Mutating an antibody Fv against the putative HNH nuclease YajD

Target sequence: MLKSCSYCGGIHDRKYQCPSKPKRNKQPTYIDKFRWTRAWQKKRKHINERDKYMCQVCIRELFNTQLKYNFTDIEVHHITSIAEDWNSRLDDDNLICLCSSHHKMAEVEEIPKALLYEIVEKQEKMSNR

Starting Fv: VH: EVQLEQSGAELMKPGASVKISCKATGYSFTDSNLEWIKQRPGHSLEWIGEIYVGRQLRYYNEKVKGKVTFTADASSNTAYMQLSSLTSEDSAVYYCARDYNNKKYWGQGTTLTVSS VL: DIELTQSPATLSVTPGDSVSLSCRASQSVGSELHWYQQKSHESPRLLIKYASMRISGIPSRFSGSGSGTDFTLSINSVETEDFGVYFCQQKQPFTSTFGGGTKLDIK

The two are predicted to dock like this:
């Protein structure tokens, strides 16, 4: 069963462990608090709509894609993480929908950030038309 | 191993319709998309469109809208492309193809000849 | 529609020569440009994906470069098996176009 994820803004199977979900701890971090904000919830919805609730790497058939039209376990990924650059946390050009597989590849930089930024630039141009 | 086997050559008259098949083996047919590509003799490749079998999604090149229909039969792992109202411009080799795991697999091609 | 223009239409070379084949897009495609080889009476073969990502099993003498509107396929030291036609392709979600091709002929 697919559900909207409050941590990354994507759509996941309810059994899926979202990588953006904070690890168990006693106190919320500033990143946790950001993810609870209305601004993030609104932005997450906007990015999902921009990207058609689909993994933008899968639709381009890159990085071992097996299913081109993939809208399962979709996360809104920060290309430059919140920890690396707080000021870009709500920037449309820093946010992209990825499936869990490609999200993990992006986190370990198997998918270059430059490629993800290029994809987002195309998505922004498509939605402005 | 992924394989795409297409139906044999067709000789057709103008105005007729033809259905070209593409049988898939070696993978889950419903978990993938198939593309169709046209190539007239001495010409480049032309993307006709694609079908995603599992969700019955069909996308056509705008230039072939109304001429081409994609269907699929999951029980036989076979995709079909129907061309209607044939003209001599439809004479070409038609390929089915599939992207999977960083590779692209092609059928052997089906030659369609439309002559009066 | 994004149009792809390949040049030259035909390129005659001797085995051992190095060549560059051009593909120009009518508007930017970023790096979403792919290269194919087609030999006579064969199905096309994908060589390069996403401007420069060589497909597993493709010889290292093939390389791709470029971004935006101008793309190049380079073959370093052409071999007799390389003669044929080369096509570029742009892919966008839900649509695709191919260039007109460059025929690589023996001189």
């Amino acid at each position: 069963m697919l559900k909207s994820c409050s941590y990354c803004g994507g759509i996941h199977d309810r059994k899926y462990q979202c990588p953006s979900k904070p690890k168990r701890n006693k106190q919320p971090t500033y990143i946790d608090k950001f993810r609870w904000t209305r601004a993030w919830q609104k932005k997450r919805k906007h990015i999902n709509e921009r990207d058609k609730y689909m993994c933008q790497v899968c639709i381009r058939e890159l990085f071992n894609t097996q299913l081109k039209y993939n809208f399962t376990d979709i996360e809104v990924h920060h290309i430059t993480s919140i920890a690396e650059d707080w000021n870009s946390r709500l920037d449309d050009d820093n946010l992209i929908c990825l499936c869990s597989s490609h999200h993990k590849m992006a986190e370990v930089e198997e998918i270059p950030k430059a490629l993800l930024y290029e994809i987002v630039e195309k998505q922004e141009k498509m939605s402005n038309r | 191993e992924v394989q795409l086997e297409q139906s044999g050559a067709e000789l057709m008259k103008p105005g007729a319709s033809v259905k070209i098949s593409c049988k898939a083996t070696g993978y889950s047919f419903t978990d993938s998309n198939l593309e169709w590509i046209k190539q007239r003799p001495g010409h480049s490749l032309e993307w006709i469109g694609e079908i995603y079998v599992g969700r019955q999604l069909r996308y056509y090149n705008e230039k072939v809208k109304g001429k081409v229909t994609f269907t699929a039969d999951a029980s036989s792992n076979t995709a079909y492309m129907q061309l209607s109202s044939l003209t001599s411009e439809d004479s070409a080799v038609y390929y089915c193809a599939r992207d999977y795991n960083n590779k692209k697999y092609w059928g052997q091609g089906t030659t369609l000849t439309v002559s009066s | 529609d994004i149009e792809l223009t390949q040049s030259p239409a035909t390129l005659s070379v001797t085995p051992g020569d190095s060549v560059s084949l051009s593909c120009r897009a009518s508007q930017s495609v970023g790096s979403e440009l792919h290269w194919y080889q087609q030999k006579s009476h064969e199905s096309p073969r994908l060589l390069i994906k996403y401007a420069s990502m060589r497909i597993s099993g493709i010889p290292s003498r093939f390389s791709g470069s470029g971004s935006g509107t101008d793309f190049t396929l380079s073959i370093n030291s052409v071999e007799t098996e390389d003669f044929g036609v080369y096509f570029c392709q742009q892919k966008q979600p839900f649509t695709s176009t191919f260039g007109g091709g460059t025929k690589l002929d023996i001189k």

The site on YajD centred on a loop from E61 to T72, together with nearby K52 and M54, helical I59 and R60, and a helical face from L115 to M126. The heavy chain lay along the loop, while the light chain reached both loop and helices. Numbering is sequential along each chain, not by an antibody convention. All structures and effects on binding were computed rather than measured. Each round was compared with the baseline, the best design up to that point.

The first round changed N to K at heavy-chain position 101, in CDR-H3, where the backbone hydrogen-bonded to that of target T65. The variant ranked far lower and was dropped. No reliable complex emerged, so the cause was unclear, though a long, positive side chain may have suited this close approach poorly.

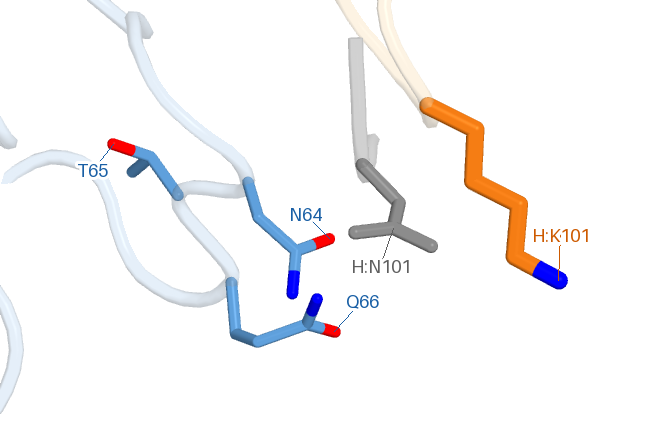
Heavy-chain N to K at position 101 near target N64, T65 and Q66, with the old side chain gray, the new one orange and target residues blue. In every panel, a dashed line is a polar contact in that particular model; the description keeps to bonds found in a majority of the models.

Round two paired N to H at heavy-chain position 33 with P to D at light-chain position 93. The asparagine had rested against target K68 and Y69, and the proline against I59. The pair ranked higher and became the baseline. H33 stayed against K68 and hydrogen-bonded to E61, while D93 only grazed M126, and light-chain Y50 lost its bond to E118. The histidine's new bond was a plausible benefit, but neither mutation was tested alone.

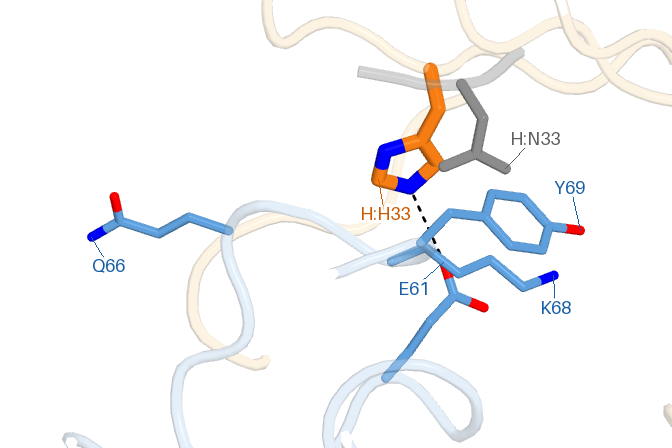
Heavy-chain N to H at position 33, with target E61, Q66, K68 and Y69.

Round three made two light-chain mutations, S to Y at position 31 and K to Y at position 49. S31 had hydrogen-bonded to target E118, and the framework lysine had bonded to the E61 backbone and touched L62. This design ranked far lower, with no dependable pose, and was discarded. Either ring might have crowded a polar contact.

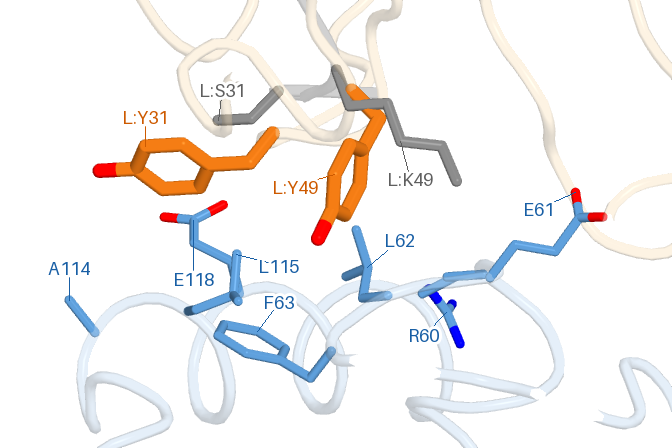
Light-chain S to Y at position 31 and K to Y at position 49, with target R60 to F63, A114, L115 and E118.

Next came N to Q at heavy-chain position 102, which had lain against target F63 and N64 and hydrogen-bonded to their backbones. A lower ranking left the baseline in place. Glutamine bonded instead to the backbones of E61 and T65, the pose shifted, and heavy-chain E50 lost its salt bridge to K68 and its bond to Y69. One extra methylene apparently put the amide out of register with the loop.

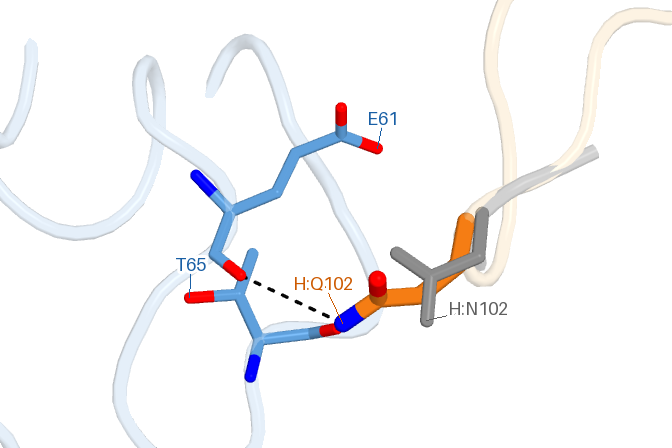
Heavy-chain N to Q at position 102, with target E61 and T65 and the old binder overlaid on the new pose.

Round five introduced G to W at light-chain position 30, in CDR-L1, where glycine had scarcely reached target E118 and K122. It ranked higher and was kept. The indole lay across E118, K122, K125 and M126, and the hydrogen bond to K122 passed from light-chain V29 to Q92. Methionine and the hydrocarbon stems of charged residues can cushion a broad ring, so covering this helical surface probably explained the gain.

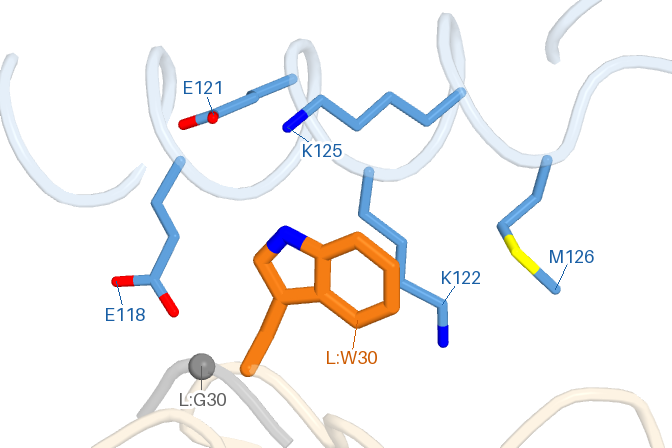
Light-chain G to W at position 30, with target E118, E121, K122, K125 and M126.

Round six tried Y to L at heavy-chain position 52, whose ring had touched target L67 and Y69. The ranking was essentially unchanged, and tyrosine stayed. Leucine reached Y69 but not L67, suggesting that the L67 contact contributed little.

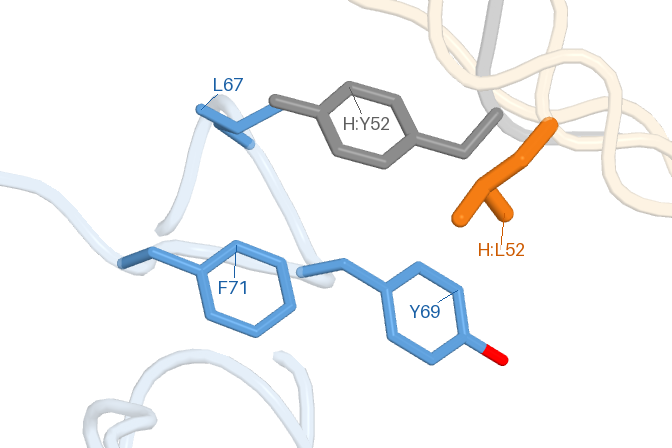
Heavy-chain Y to L at position 52, with target L67, Y69 and F71.

In round seven, the mutation was Y to I at light-chain position 50, in CDR-L2. The tyrosine had lain against target R60, L62 and L115. Isoleucine ranked lower and was not adopted. It kept the contacts with the leucines but missed R60, whose flat, positive guanidinium group probably favored an aromatic neighbor.

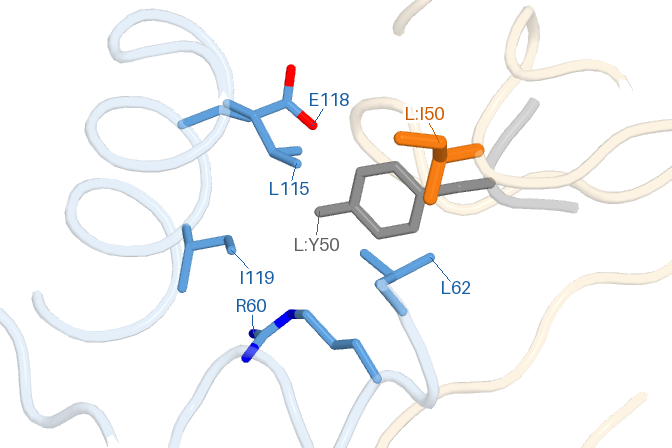
Light-chain Y to I at position 50, with target R60, L62, L115, E118 and I119.

Round eight combined N to D at heavy-chain position 102, against target F63 and N64, with E to W at light-chain position 32, which had formed salt bridges to R60 and K122. The combination ranked higher, and both mutations were carried forward. D102, similar in size to asparagine, preserved the bonds to the F63 and N64 backbones. W32 nestled against I59, R60 and K122, and light-chain Y50 gained a hydrogen bond to R60. Aromatic packing may have repaid the lost salt bridges, although the credit could not be divided between the mutations.

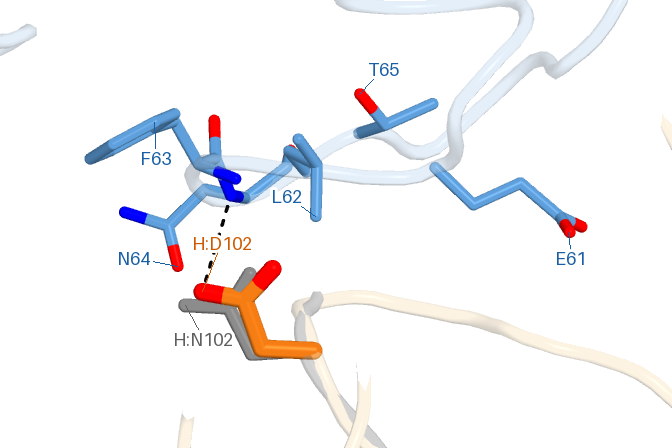
Heavy-chain N to D at position 102, with target E61 to T65.

Round nine changed L to W at heavy-chain position 57 and N to I at heavy-chain position 101. L57 had touched target Y69 and F71, while N101 had bonded to Q66 and the T65 backbone. The result ranked about level with the baseline, which was retained. W57 found the same partners as leucine, and I101 kept the backbone bond while resting on N64 and Q66. Unless their effects cancelled, both positions tolerated these uncharged replacements.

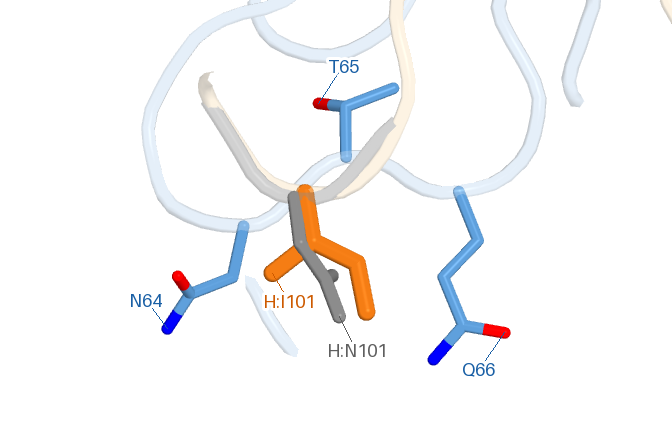
Heavy-chain N to I at position 101, with target N64, T65 and Q66.

Round ten made the mutation W to I at light-chain position 32, where the indole had met target I59, R60 and K122. The design ranked far lower, so tryptophan remained. Isoleucine touched only L62, and heavy-chain bonds to Q66 also disappeared. Hydrophobicity alone was evidently insufficient, and the position seemed to need the reach to meet R60 and K122, which glutamate had also had.

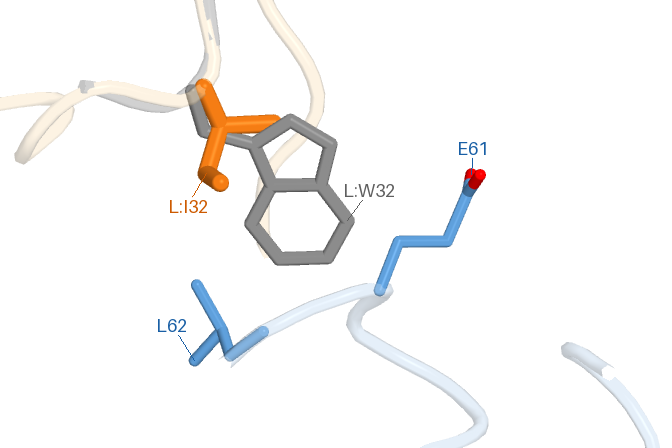
Light-chain W to I at position 32, with target E61 and L62 and the old binder overlaid on the new pose.

Round eleven joined Y to F at heavy-chain position 52, beside target L67 and Y69, with D to Q at heavy-chain position 102, which bonded to the F63 and N64 backbones. Together they ranked far lower and were set aside. F52 touched Y69 and F71, Q102 moved to E61 and T65, and the pose shifted, again breaking the bonds from heavy-chain E50 to K68 and Y69. The resemblance to round four made glutamine the likelier cause.

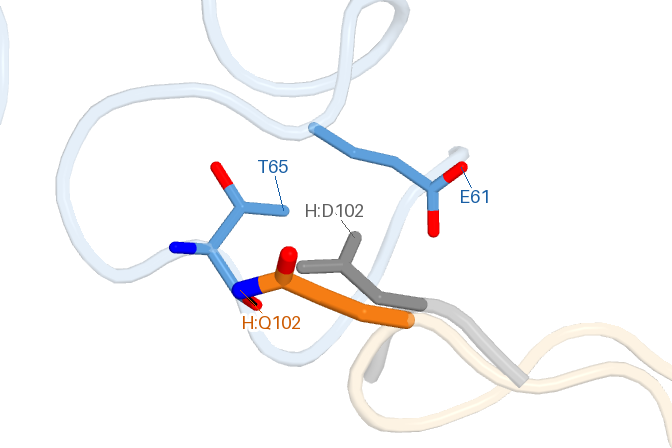
Heavy-chain D to Q at position 102, with target E61 and T65 and the old binder overlaid on the new pose.

Round twelve tested Y to K at heavy-chain position 59, another neighbor of target Y69. It ranked neither higher nor lower to any clear degree and was not kept. Lysine only brushed Y69, but other residues surrounded that ring, perhaps making this contact dispensable.

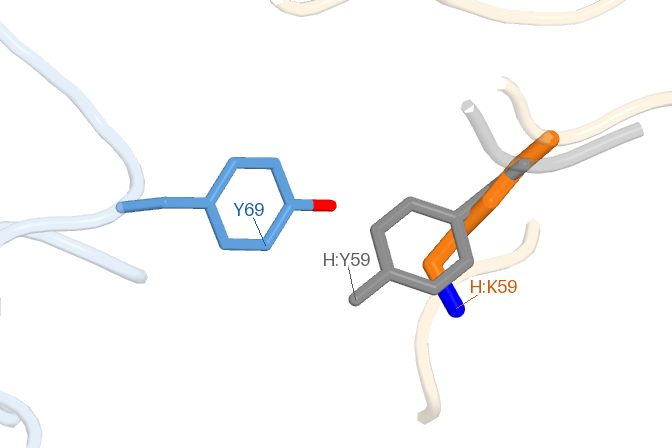
Heavy-chain Y to K at position 59, with target Y69.

Round thirteen brought H to Y at heavy-chain position 33, then against target K68 and Y69, and S to R at light-chain position 31, which bonded to E118. The variant ranked far lower and was abandoned. No trustworthy complex was modelled. Both replacements were larger, so crowding was possible at either position, even though arginine could in principle have paired with E118.

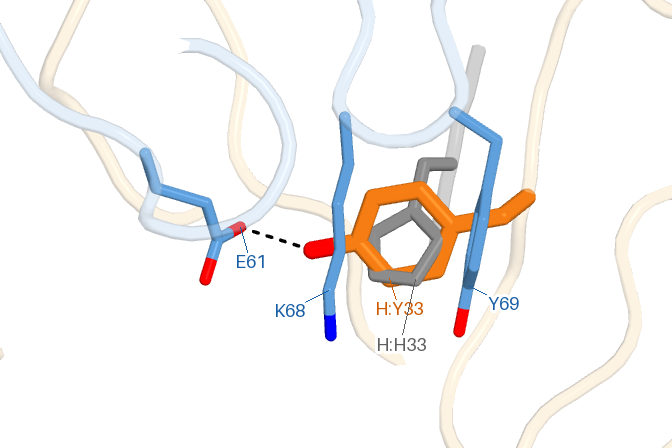
Heavy-chain H to Y at position 33, with target E61, K68 and Y69.

Round fourteen substituted Y to R at light-chain position 50, where tyrosine hydrogen-bonded to target R60 and lay against R60, L62 and L115. Arginine ranked far lower, leaving the baseline intact. It gave no credible pose, perhaps because it placed a positive charge beside R60 and a hydrophobic patch.

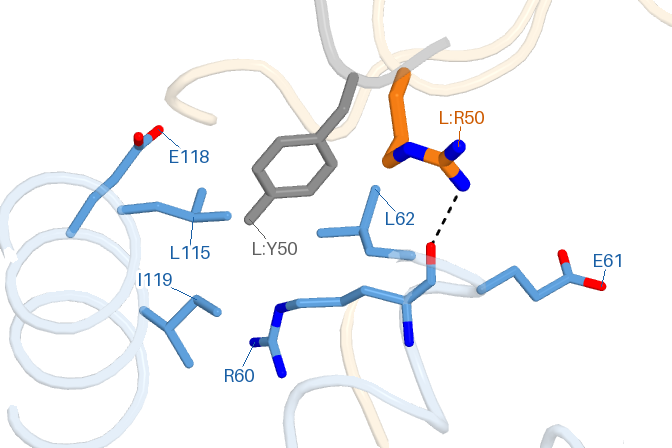
Light-chain Y to R at position 50, with target R60, E61, L62, L115, E118 and I119.

Round fifteen tried Y to L at light-chain position 50, starting from the same contacts with target R60, L62 and L115. This also ranked far lower and was dropped. Like isoleucine, leucine reached L62 and L115 but not R60, and light-chain W30 lost touch with M126 and W32 with I59. Tyrosine appeared to suit the spot because it served both the leucines and the arginine.

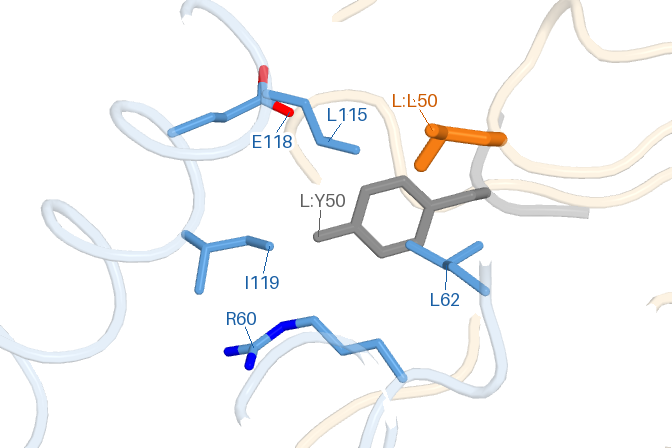
Light-chain Y to L at position 50, with target R60, L62, L115, E118 and I119.

The best design was the one from round eight, carrying heavy-chain H33 and D102 and light-chain W30, W32 and D93. It ranked far higher than the start and had a confidently predicted interface, in which D93 now formed a salt bridge to target K122.

Best Fv: VH: EVQLEQSGAELMKPGASVKISCKATGYSFTDSHLEWIKQRPGHSLEWIGEIYVGRQLRYYNEKVKGKVTFTADASSNTAYMQLSSLTSEDSAVYYCARDYNDKKYWGQGTTLTVSS VL: DIELTQSPATLSVTPGDSVSLSCRASQSVWSWLHWYQQKSHESPRLLIKYASMRISGIPSRFSGSGSGTDFTLSINSVETEDFGVYFCQQKQDFTSTFGGGTKLDIK

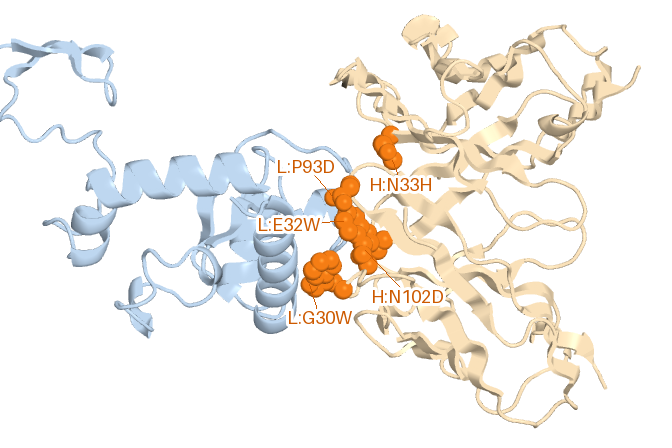
The whole final complex, with the target pale blue, the binder pale orange and side chains that differ from the start as orange spheres.

Overall, the predictions favored light-chain aromatics against the target's helices: tryptophan at 30 over E118, K122, K125 and M126, tryptophan at 32 against I59, R60 and K122, and tyrosine at 50 spanning R60, L62 and L115. Along the loop, they favored a short polar residue, aspartate or asparagine, at heavy-chain 102 to bond the F63 and N64 backbones, with heavy-chain E50 holding K68 and Y69. Heavy-chain H33 and light-chain D93 were favored as a pair, while heavy-chain 52 and 59 were more forgiving.

The predictions argued against glutamine at heavy-chain 102, lysine at heavy-chain 101, isoleucine at light-chain 32, and aliphatic or positive side chains at light-chain 50. Bulky replacements at light-chain 31 and 49 and heavy-chain 33 also warranted caution, although they were tested only in pairs.